# Antibody Fv variants against a DNA-binding HTH protein

The target was a small DNA-binding protein containing a helix-turn-helix (HTH) domain. The binder, an antibody Fv, was modelled on a site made of short helices and their connecting loops.

Target sequence: MIKVNELRGIIAKNGLTQSQVARKLDIVPQTFYEKMKKGIFGSDEISVMIKELHIENPMDIFFADDVT

Starting design: VH: EVQLVESGGGLVQPGGSLRLSCAASGFTFSDYHMNWVRQAPGKGLEWVGEISPSRKSSTTHYAESVKGRFTISRDDSKNSLYLQMNSLKTEDTAVYYCARLDTEPRRPSGKQDGFDPWGQGTTVTVSS VL: DIVMTQTPLSLSVTPGQPASISCKSSQSLEDEDGYNDLNWVLQKPGQSPQRLIYEVSNRASGVPDRFSGSGSGTDFTLKISRVEAEDVGVYYCMQYYKLYTFGQGTKLEIK

Folding the sequences together gives this model.
């Protein structure tokens, strides 16, 4: 389960907009907005975001456990 | 100095082909999405297509008016962007600009989004 | 495709007077964080286009503060508080929500 609100915060801390992150993933902004709403990204997309957003604890963001 | 220079324009008959080039300098070309935008005589700007950085694979997108006829490519070793135009129509007559999508370098302020710089353009005339 | 509609298509202004250009999109350009994927581009006579305003209201480097952008969703406005002779040219809005589409352009002239 992806923590989308935390990902939004990380994007903002990097001084980027979601449309700018979409360009790093090589997708149009509309597609990125849809993926954020669904909380679903491919492994290649996650790898790019970890690198480009300097994510230190990616397991906490992208692979968070749903204990319920 | 960040600079883009287009070349390869000329007169061509309908159904013909032409290849445009765009030489880039003053920035790390391989990091940027690159675009072609055209302007027919006395008309407005029309986006033609985009190519992503080649670091993983270069993805291309095209306007519907050129899809299947135009192909965008890049050669990062030569800092060059290309537009291969096939099956040209009189409607393709325009000044063709290359433009950088300005997303790098990242900064907390001031340097984001939009096409910057633009080249000076090269003229393509498709006429019988 | 997202259609961008500008009004007016031509504008003649006395130097020192304000100018206002409207741009309407056929669908919302707004993301869930309130950012809108809308830029303004200026093409001065005999020149290549140049970036003017990005993400609705942010002036590009070197753009005077008499230029301001506003709007959200489907309705956007570019304003020039006091038009100068150097402001002549054609102004385009551009969406980047889904690929790229320009408006038709608004030609600004001096009376």
């Amino acid at each position: 389960m992806i923590k989308v609100n935390e990902l939004r915060g990380i994007i903002a801390k990097n001084g980027l907009t979601q449309s700018q992150v979409a360009r790093k993933l090589d997708i149009v902004p509309q597609t990125f907005y849809e993926k954020m709403k669904k909380g679903i990204f491919g492994s290649d997309e996650i790898s790019v975001m970890i690198k480009e957003l300097h994510i230190e604890n990616p397991m906490d963001i992208f692979f968070a456990d749903d204990v319920t | 100095e960040v600079q883009l220079v287009e070349s390869g324009g000329g007169l061509v008959q309908p159904g013909g082909s032409l290849r445009l080039s765009c030489a880039a300098s003053g920035f790390t070309f391989s990091d940027y999405h690159m675009n072609w935008v055209r302007q027919a005589p006395g008309k407005g700007l029309e986006w033609v297509g985009e190519i992503s950085p080649s670091r993983k694979s270069s993805t291309t997108h095209y306007a519907e008016s050129v899809k299947g006829r135009f192909t965008i490519s890049r050669d990062d070793s030569k800092n060059s962007l290309y537009l291969q135009m096939n099956s040209l129509k009189t409607e393709d007559t325009a000044v063709y600009y290359c433009a950088r999508l300005d997303t790098e370098p990242r900064r907390p302020s001031g340097k984001q989004d939009g096409f910057d710089p633009w080249g000076q353009g090269t003229t393509v005339t498709v006429s019988s | 495709d997202i259609v961008m509609t500008q009004t007016p298509l031509s504008l003649s202004v006395t130097p020192g007077q304000p100018a206002s250009i409207s741009c309407k999109s056929s669908q919302s350009l707004e993301d869930e964080d309130g950012y809108n994927d809308l830029n303004w581009v200026l093409q001065k006579p005999g020149q290549s286009p140049q970036r003017l305003i990005y993400e609705v209201s942010n002036r590009a480097s070197g753009v005077p503060d008499r230029f301001s952008g506003s709007g959200s969703g489907t309705d956007f406005t570019l304003k020039i508080s006091r038009v100068e002779a150097e402001d002549v040219g054609v102004y385009y809005c551009m969406q980047y929500y889904k690929l790229y589409t320009f408006g038709q352009g608004t030609k600004l002239e001096i009376k």

Binder residues carry the prefix HC (heavy chain) or LC (light chain), and unprefixed residues belong to the target. Numbering is sequential along each chain, with no antibody scheme applied. All structures and binding effects were computed rather than measured.

At the start, the heavy chain surrounded R23 and reached D26. CDR-L1 formed salt bridges with R8 and met T17, Q18 and Y33, while CDR-L3 lay against V28, Q30 and Y33. Each mutant was built from and compared with the working design, the best one up to that point.

## HC K111→G

HC K111, in CDR-H3, had no steady contact with the target. With HC K111→G introduced, predicted affinity rose sharply, and this mutant became the working design.

The glycine only grazed T17 and Q20, but HC P105 now packed against L16 and LC Y100 hydrogen-bonded to R23. The benefit was probably indirect: glycine removes bulk and charge and permits more backbone angles, which may have let the loop settle.

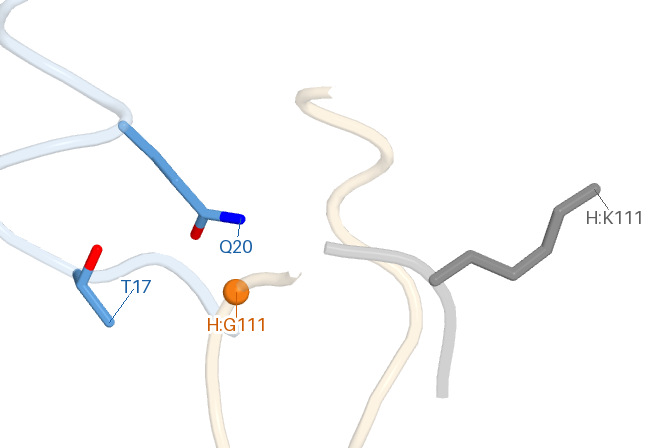
HC K111→G beside T17 and Q20, with the old side chain gray, the new residue orange and target residues blue. Only one of the repeated predictions is pictured each time, with dashes for its possible hydrogen bonds; the discussion ignores those that don't recur across predictions.

## HC L101→G and HC R107→G

Within CDR-H3, HC L101 rested on R23, while HC R107 had no consistent partner. In the mutant with glycine at both positions, predicted binding was greatly diminished, and the edits were dropped.

No reliable pose emerged. Lost support for R23 or an overly flexible loop could have been responsible.

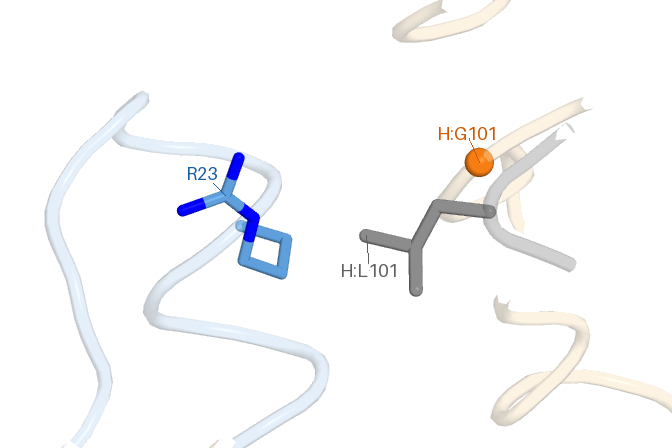
HC L101→G shown with R23.

## HC L101→Y and HC G110→E

HC L101 packed against R23, and HC G110 brushed T17. Applied together, HC L101→Y and HC G110→E were predicted to benefit binding, and both entered the working design.

The tyrosine still lay against R23, whereas the glutamate found no steady partner. HC D113 moved its hydrogen bond from S19 to Q20, and LC Y100 added packing on R23. An aromatic ring suits arginine's flat, charged end, although this mutant did not separate the two edits.

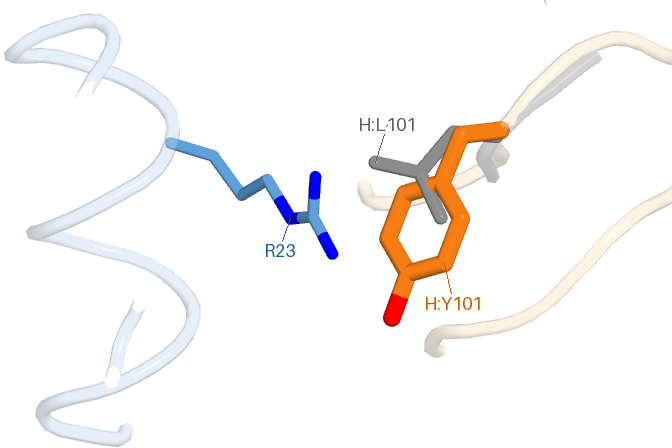
HC L101→Y shown with R23.

## LC E32→F and LC L99→G

In the working design, LC E32 bonded to R8 through its backbone and leaned on K37, while LC L99 covered V28. Pairing LC E32→F with LC L99→G seemed to cut modelled affinity severely, so neither was kept.

The phenylalanine packed against R8, M36 and K37, but the glycine hardly reached V28, and the salt bridge from HC E50 to R23 disappeared. The new packing apparently could not offset the loss of an acid, a leucine, or both.

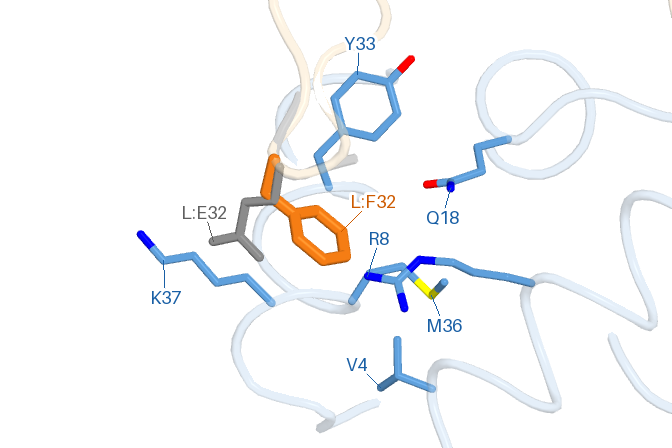
LC E32→F among R8, Y33, M36 and K37.

## LC D31→H and LC D33→Q

LC D31 sat against Y33, and LC D33 made a salt bridge with R8 and a hydrogen bond to Q18. Against the target, LC D31→H with LC D33→Q made for a much worse predicted binder, which was set aside.

The histidine bonded to Q18 and still met Y33, but the glutamine only skimmed R8 and Q18. A neutral amide cannot form a salt bridge, which likely contributed.

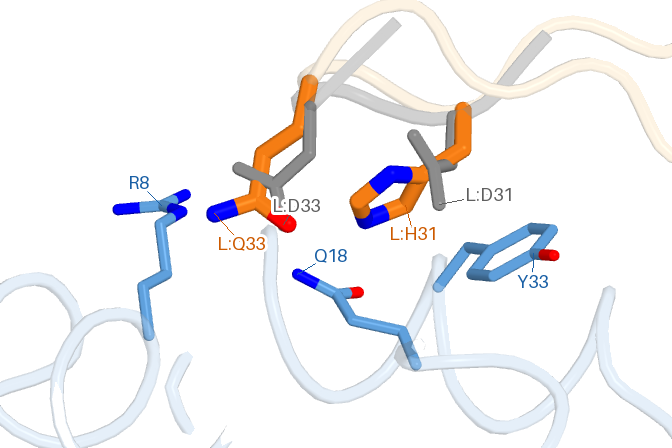
LC D31→H and LC D33→Q with R8, Q18 and Y33.

## LC D37→Q and LC Y97→R

LC D37 hydrogen-bonded to Y33. LC Y97 lay on Q30 and Y33 and shared a backbone hydrogen bond with Q30. With LC D37→Q and LC Y97→R introduced, computed affinity fell steeply, and the working design stood.

The complex could not be modelled with confidence. Both edits altered partners of Y33, so the fit around that ring may have suffered.

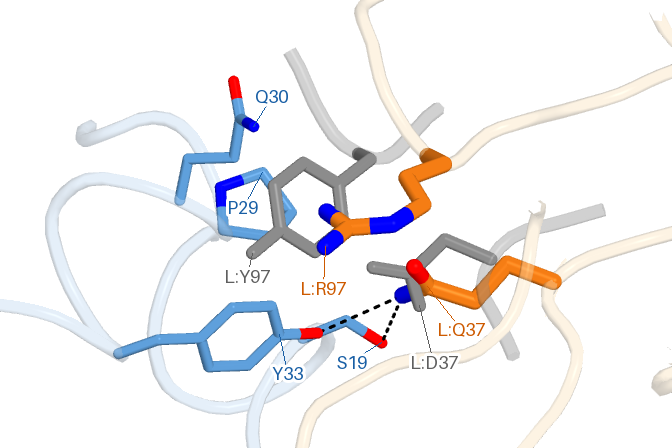
LC Y97→R and LC D37→Q with S19, P29, Q30 and Y33.

## HC P53→H and LC Y96→P

HC P53 lightly touched D26, and LC Y96 skirted S19, R23 and P29. In the mutant carrying HC P53→H and LC Y96→P, predicted binding was heavily diminished, and both were discarded.

No dependable pose was available to explain this. Proline restricts the backbone, so removing one or adding another could have reshaped a loop.

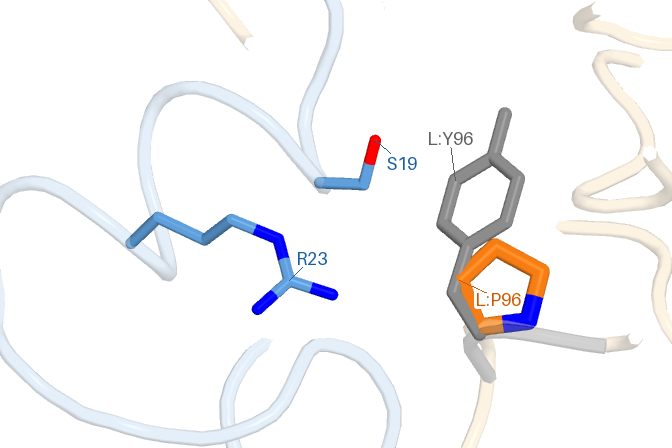
LC Y96→P beside S19 and R23.

## LC Y100→L

LC Y100, in CDR-L3, both hydrogen-bonded to R23 and packed against it. Applied alone, LC Y100→L was predicted to be highly detrimental to binding and was not adopted.

The leucine kept no steady target contact. Being shorter and lacking both ring and hydroxyl, it presumably had no way to hold the arginine.

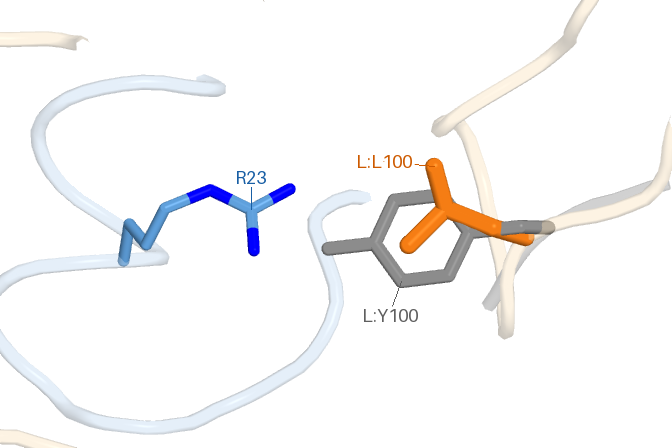
LC Y100→L shown with R23.

## HC E50→D and HC E110→G

HC E50, in CDR-H2, formed a salt bridge with R23, while HC E110 had no stable contact. HC E50→D with the reversion HC E110→G seemed to enhance modelled affinity, and this mutant became the working design.

Neither new residue engaged the target steadily, and LC Y100 lost its packing on R23. However, HC Y101 gained a hydrogen bond to R23, and HC T103 and the HC E104 backbone bonded to Q20. The shorter acid, the restored glycine or both may have let CDR-H3 sit well enough to outweigh the lost salt bridge.

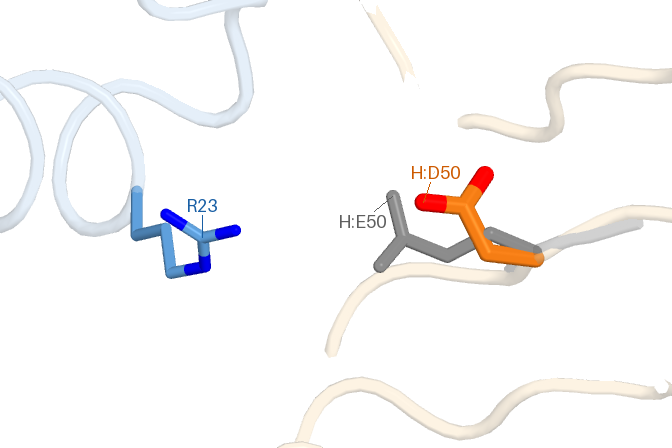
HC E50→D shown with R23.

## LC D31→F and LC Y97→I

LC D31 and LC Y97 both rested on Y33, and the latter also held Q30. Together, LC D31→F and LC Y97→I made for a far worse predicted binder, so the working design was retained.

The phenylalanine met Q18, P29 and Y33, while the isoleucine kept only the backbone bond to Q30. The pose moved, and HC T103 and HC E104 released Q20. Added bulk in CDR-L1 or the missing CDR-L3 ring may have displaced the Fv.

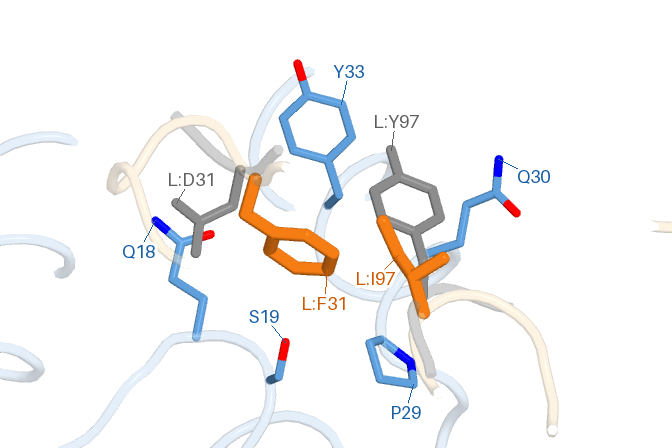
LC D31→F and LC Y97→I with Q18, P29, Q30 and Y33.

## LC D33→Y and LC Y97→S

LC D33 paired with R8 and Q18, and LC Y97 with Q30 and Y33. With LC D33→Y and LC Y97→S introduced, expected affinity dropped sharply, and neither edit went forward.

The pose was uncertain. Giving up a charge pair and an aromatic surface at once plausibly weakened the light chain's hold.

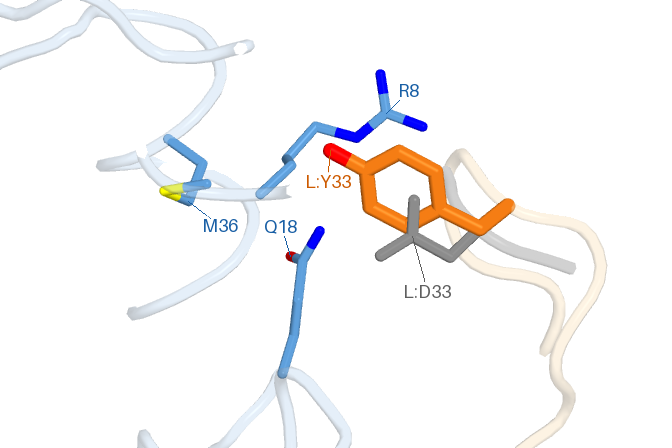
LC D33→Y near R8, Q18 and M36.

## HC S52→T and LC Y35→L

HC S52 lay against D26, and LC Y35 against T17. In the mutant combining HC S52→T and LC Y35→L, computed binding was much diminished, and the pair was rejected.

The threonine had no steady contact, and the leucine merely brushed S19. The Fv shifted, losing CDR-H3 hydrogen bonds to R23 and Q20. One or both original side chains may have helped position it.

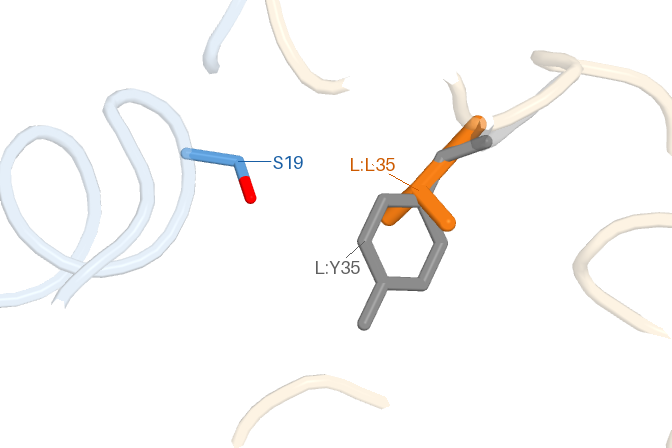
LC Y35→L beside S19.

## HC R107→K and LC D37→L

By this stage, HC R107 hydrogen-bonded to the backbone of A12 and K13 and rested on G15, while LC D37 still bonded to Y33. HC R107→K with LC D37→L was predicted to be very damaging to binding and was not kept.

No trustworthy pose was obtained. Lysine retains arginine's charge but not its broad array of hydrogen-bond donors, and a leucine side chain cannot accept a bond from Y33, so either edit could have been costly.

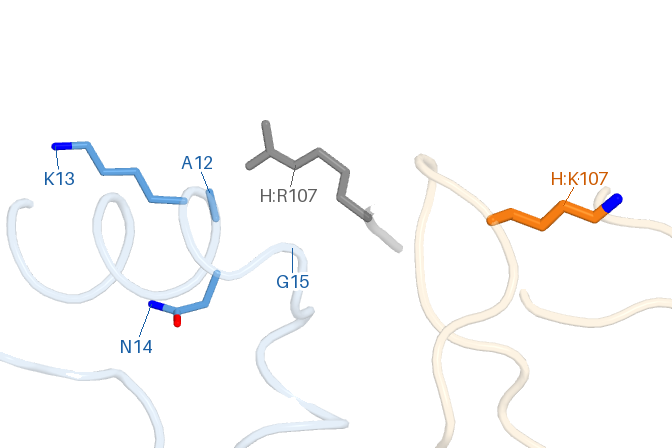
HC R107→K with A12, K13, N14 and G15.

## LC Y97→F and LC L99→I

LC Y97 contacted Q30 and Y33, and LC L99 covered V28. The combination of LC Y97→F and LC L99→I seemed to diminish modelled affinity greatly, leaving the working design in place.

The phenylalanine preserved the tyrosine's contacts, but the isoleucine scarcely met V28, and CDR-H3 lost bonds to Q20 and G15. Isoleucine's branching near the backbone may have fitted poorly, though a role for the missing hydroxyl was not excluded.

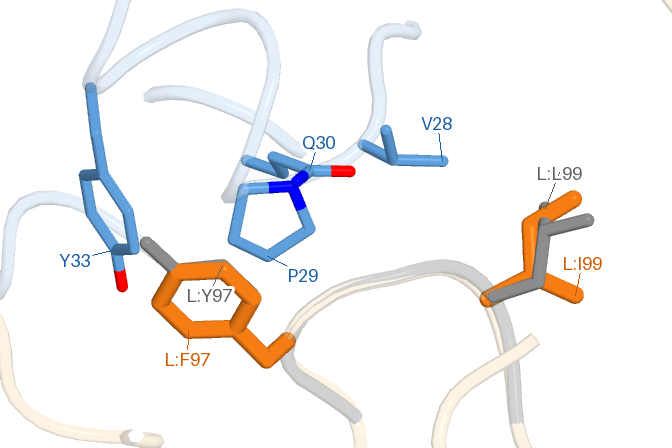
LC Y97→F and LC L99→I with V28, P29, Q30 and Y33.

## HC S52→N and LC Y100→M

HC S52 touched D26, and LC Y100 hydrogen-bonded to R23. Against the target, HC S52→N with LC Y100→M made for a much weaker predicted binder, and both edits were dropped.

The Fv could not be placed reliably. Methionine, like leucine earlier, lacks the hydroxyl that probably held R23, and the asparagine's share of the loss was unknown.

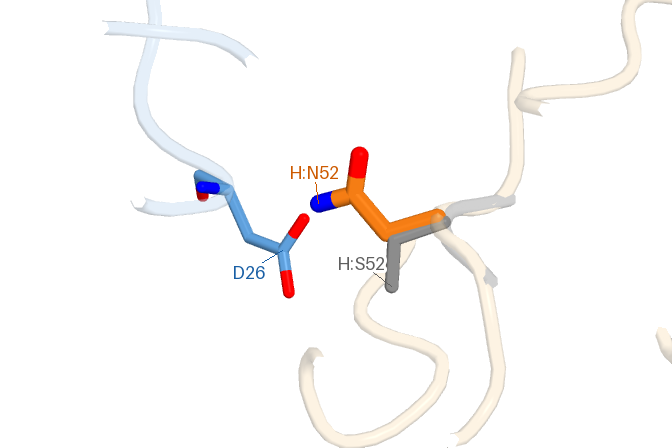
HC S52→N beside D26.

## HC H33→Y

HC H33, in CDR-H1, packed against R23 and hydrogen-bonded to D26. With HC H33→Y introduced, predicted affinity fell a long way, so the histidine stayed.

The tyrosine made only glancing contact with D26 and I27. HC S52 also left D26, and HC R107 lost its bond to K13. The larger ring probably could not fit where histidine had bridged R23 and D26.

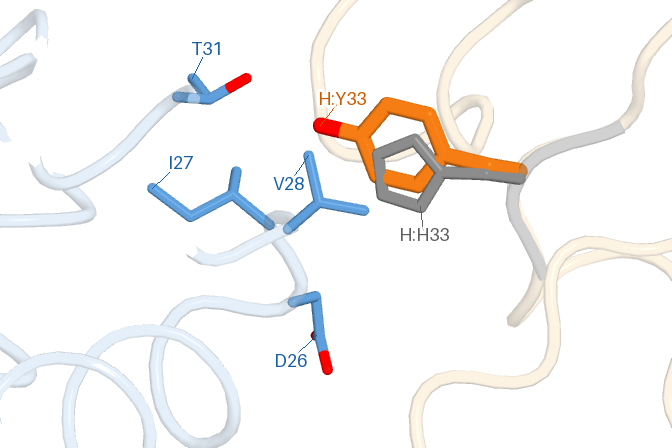
HC H33→Y with D26, I27, V28 and T31.

## HC R107→M and LC D37→V

HC R107 held the backbone of A12 and K13, and LC D37 bonded to Y33. Applied jointly, HC R107→M and LC D37→V were predicted to be strongly detrimental to binding and were discarded.

The methionine lay on K13 and N14, and the valine grazed S19, P29 and Y33. The pose shifted, costing hydrogen bonds to R23 and Q20. Nonpolar contact apparently did not replace directional bonding at one or both positions.

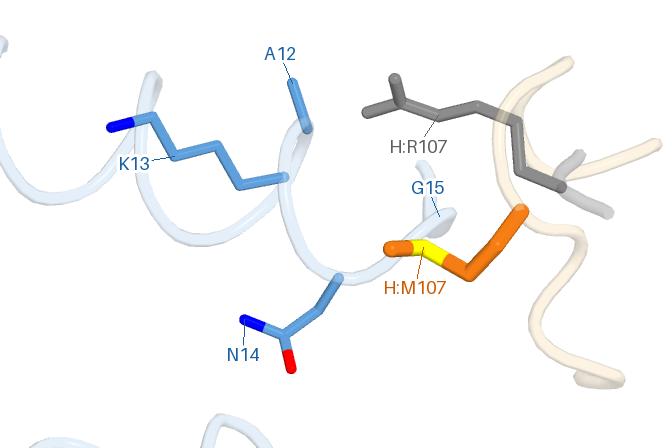
HC R107→M with A12, K13, N14 and G15.

## HC T59→R

HC T59, in CDR-H2, only just reached D26. HC T59→R left predicted binding about the same, and the working design kept its threonine.

The arginine hydrogen-bonded to the D26 backbone, while HC D113 lost its packing on Q20. These changes may have cancelled, or a bond at the rim may have been worth little.

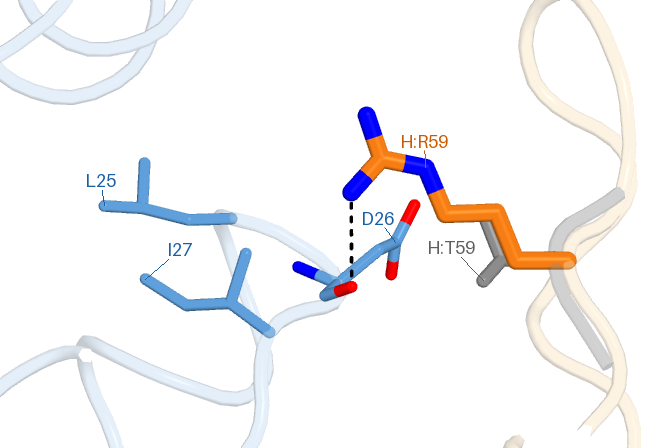
HC T59→R beside L25, D26 and I27.

## The final design

The best design carried HC E50→D, HC L101→Y and HC K111→G, with HC G110 restored and the light chain unchanged. It was predicted to bind far better than the start.

Final sequence: VH: EVQLVESGGGLVQPGGSLRLSCAASGFTFSDYHMNWVRQAPGKGLEWVGDISPSRKSSTTHYAESVKGRFTISRDDSKNSLYLQMNSLKTEDTAVYYCARYDTEPRRPSGGQDGFDPWGQGTTVTVSS VL: DIVMTQTPLSLSVTPGQPASISCKSSQSLEDEDGYNDLNWVLQKPGQSPQRLIYEVSNRASGVPDRFSGSGSGTDFTLKISRVEAEDVGVYYCMQYYKLYTFGQGTKLEIK

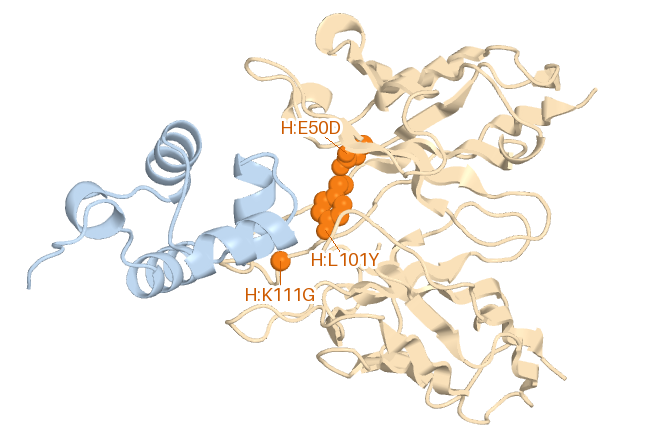
The whole final complex, with the target pale blue, the binder pale orange and side chains that differ from the start as orange spheres.

## What the target wants from a binder

The predictions favored enclosing R23 with polar aromatic side chains: HC Y101 and LC Y100 for hydrogen bonds, and the compact HC H33 to link R23 with D26. Single edits supported LC Y100 and HC H33 most directly. A salt bridge from HC position 50 appeared dispensable. In CDR-H3, the predictions favored glycine at HC 111, and the best model had that loop bonded to Q20, with HC R107 reaching the A12 and K13 backbone.

On the light chain, they favored acids at LC D33 for R8 and LC D37 for Y33, an aromatic ring at LC 97 over Q30 and Y33, and leucine at LC 99 against V28. These preferences came from paired edits and were less certain individually.

The predictions argued against trading polar contacts for hydrophobic bulk, enlarging HC H33, or stripping rings from CDR-L3. Even conservative swaps in that loop came with lost heavy-chain hydrogen bonds, so an edit is best judged across the whole interface.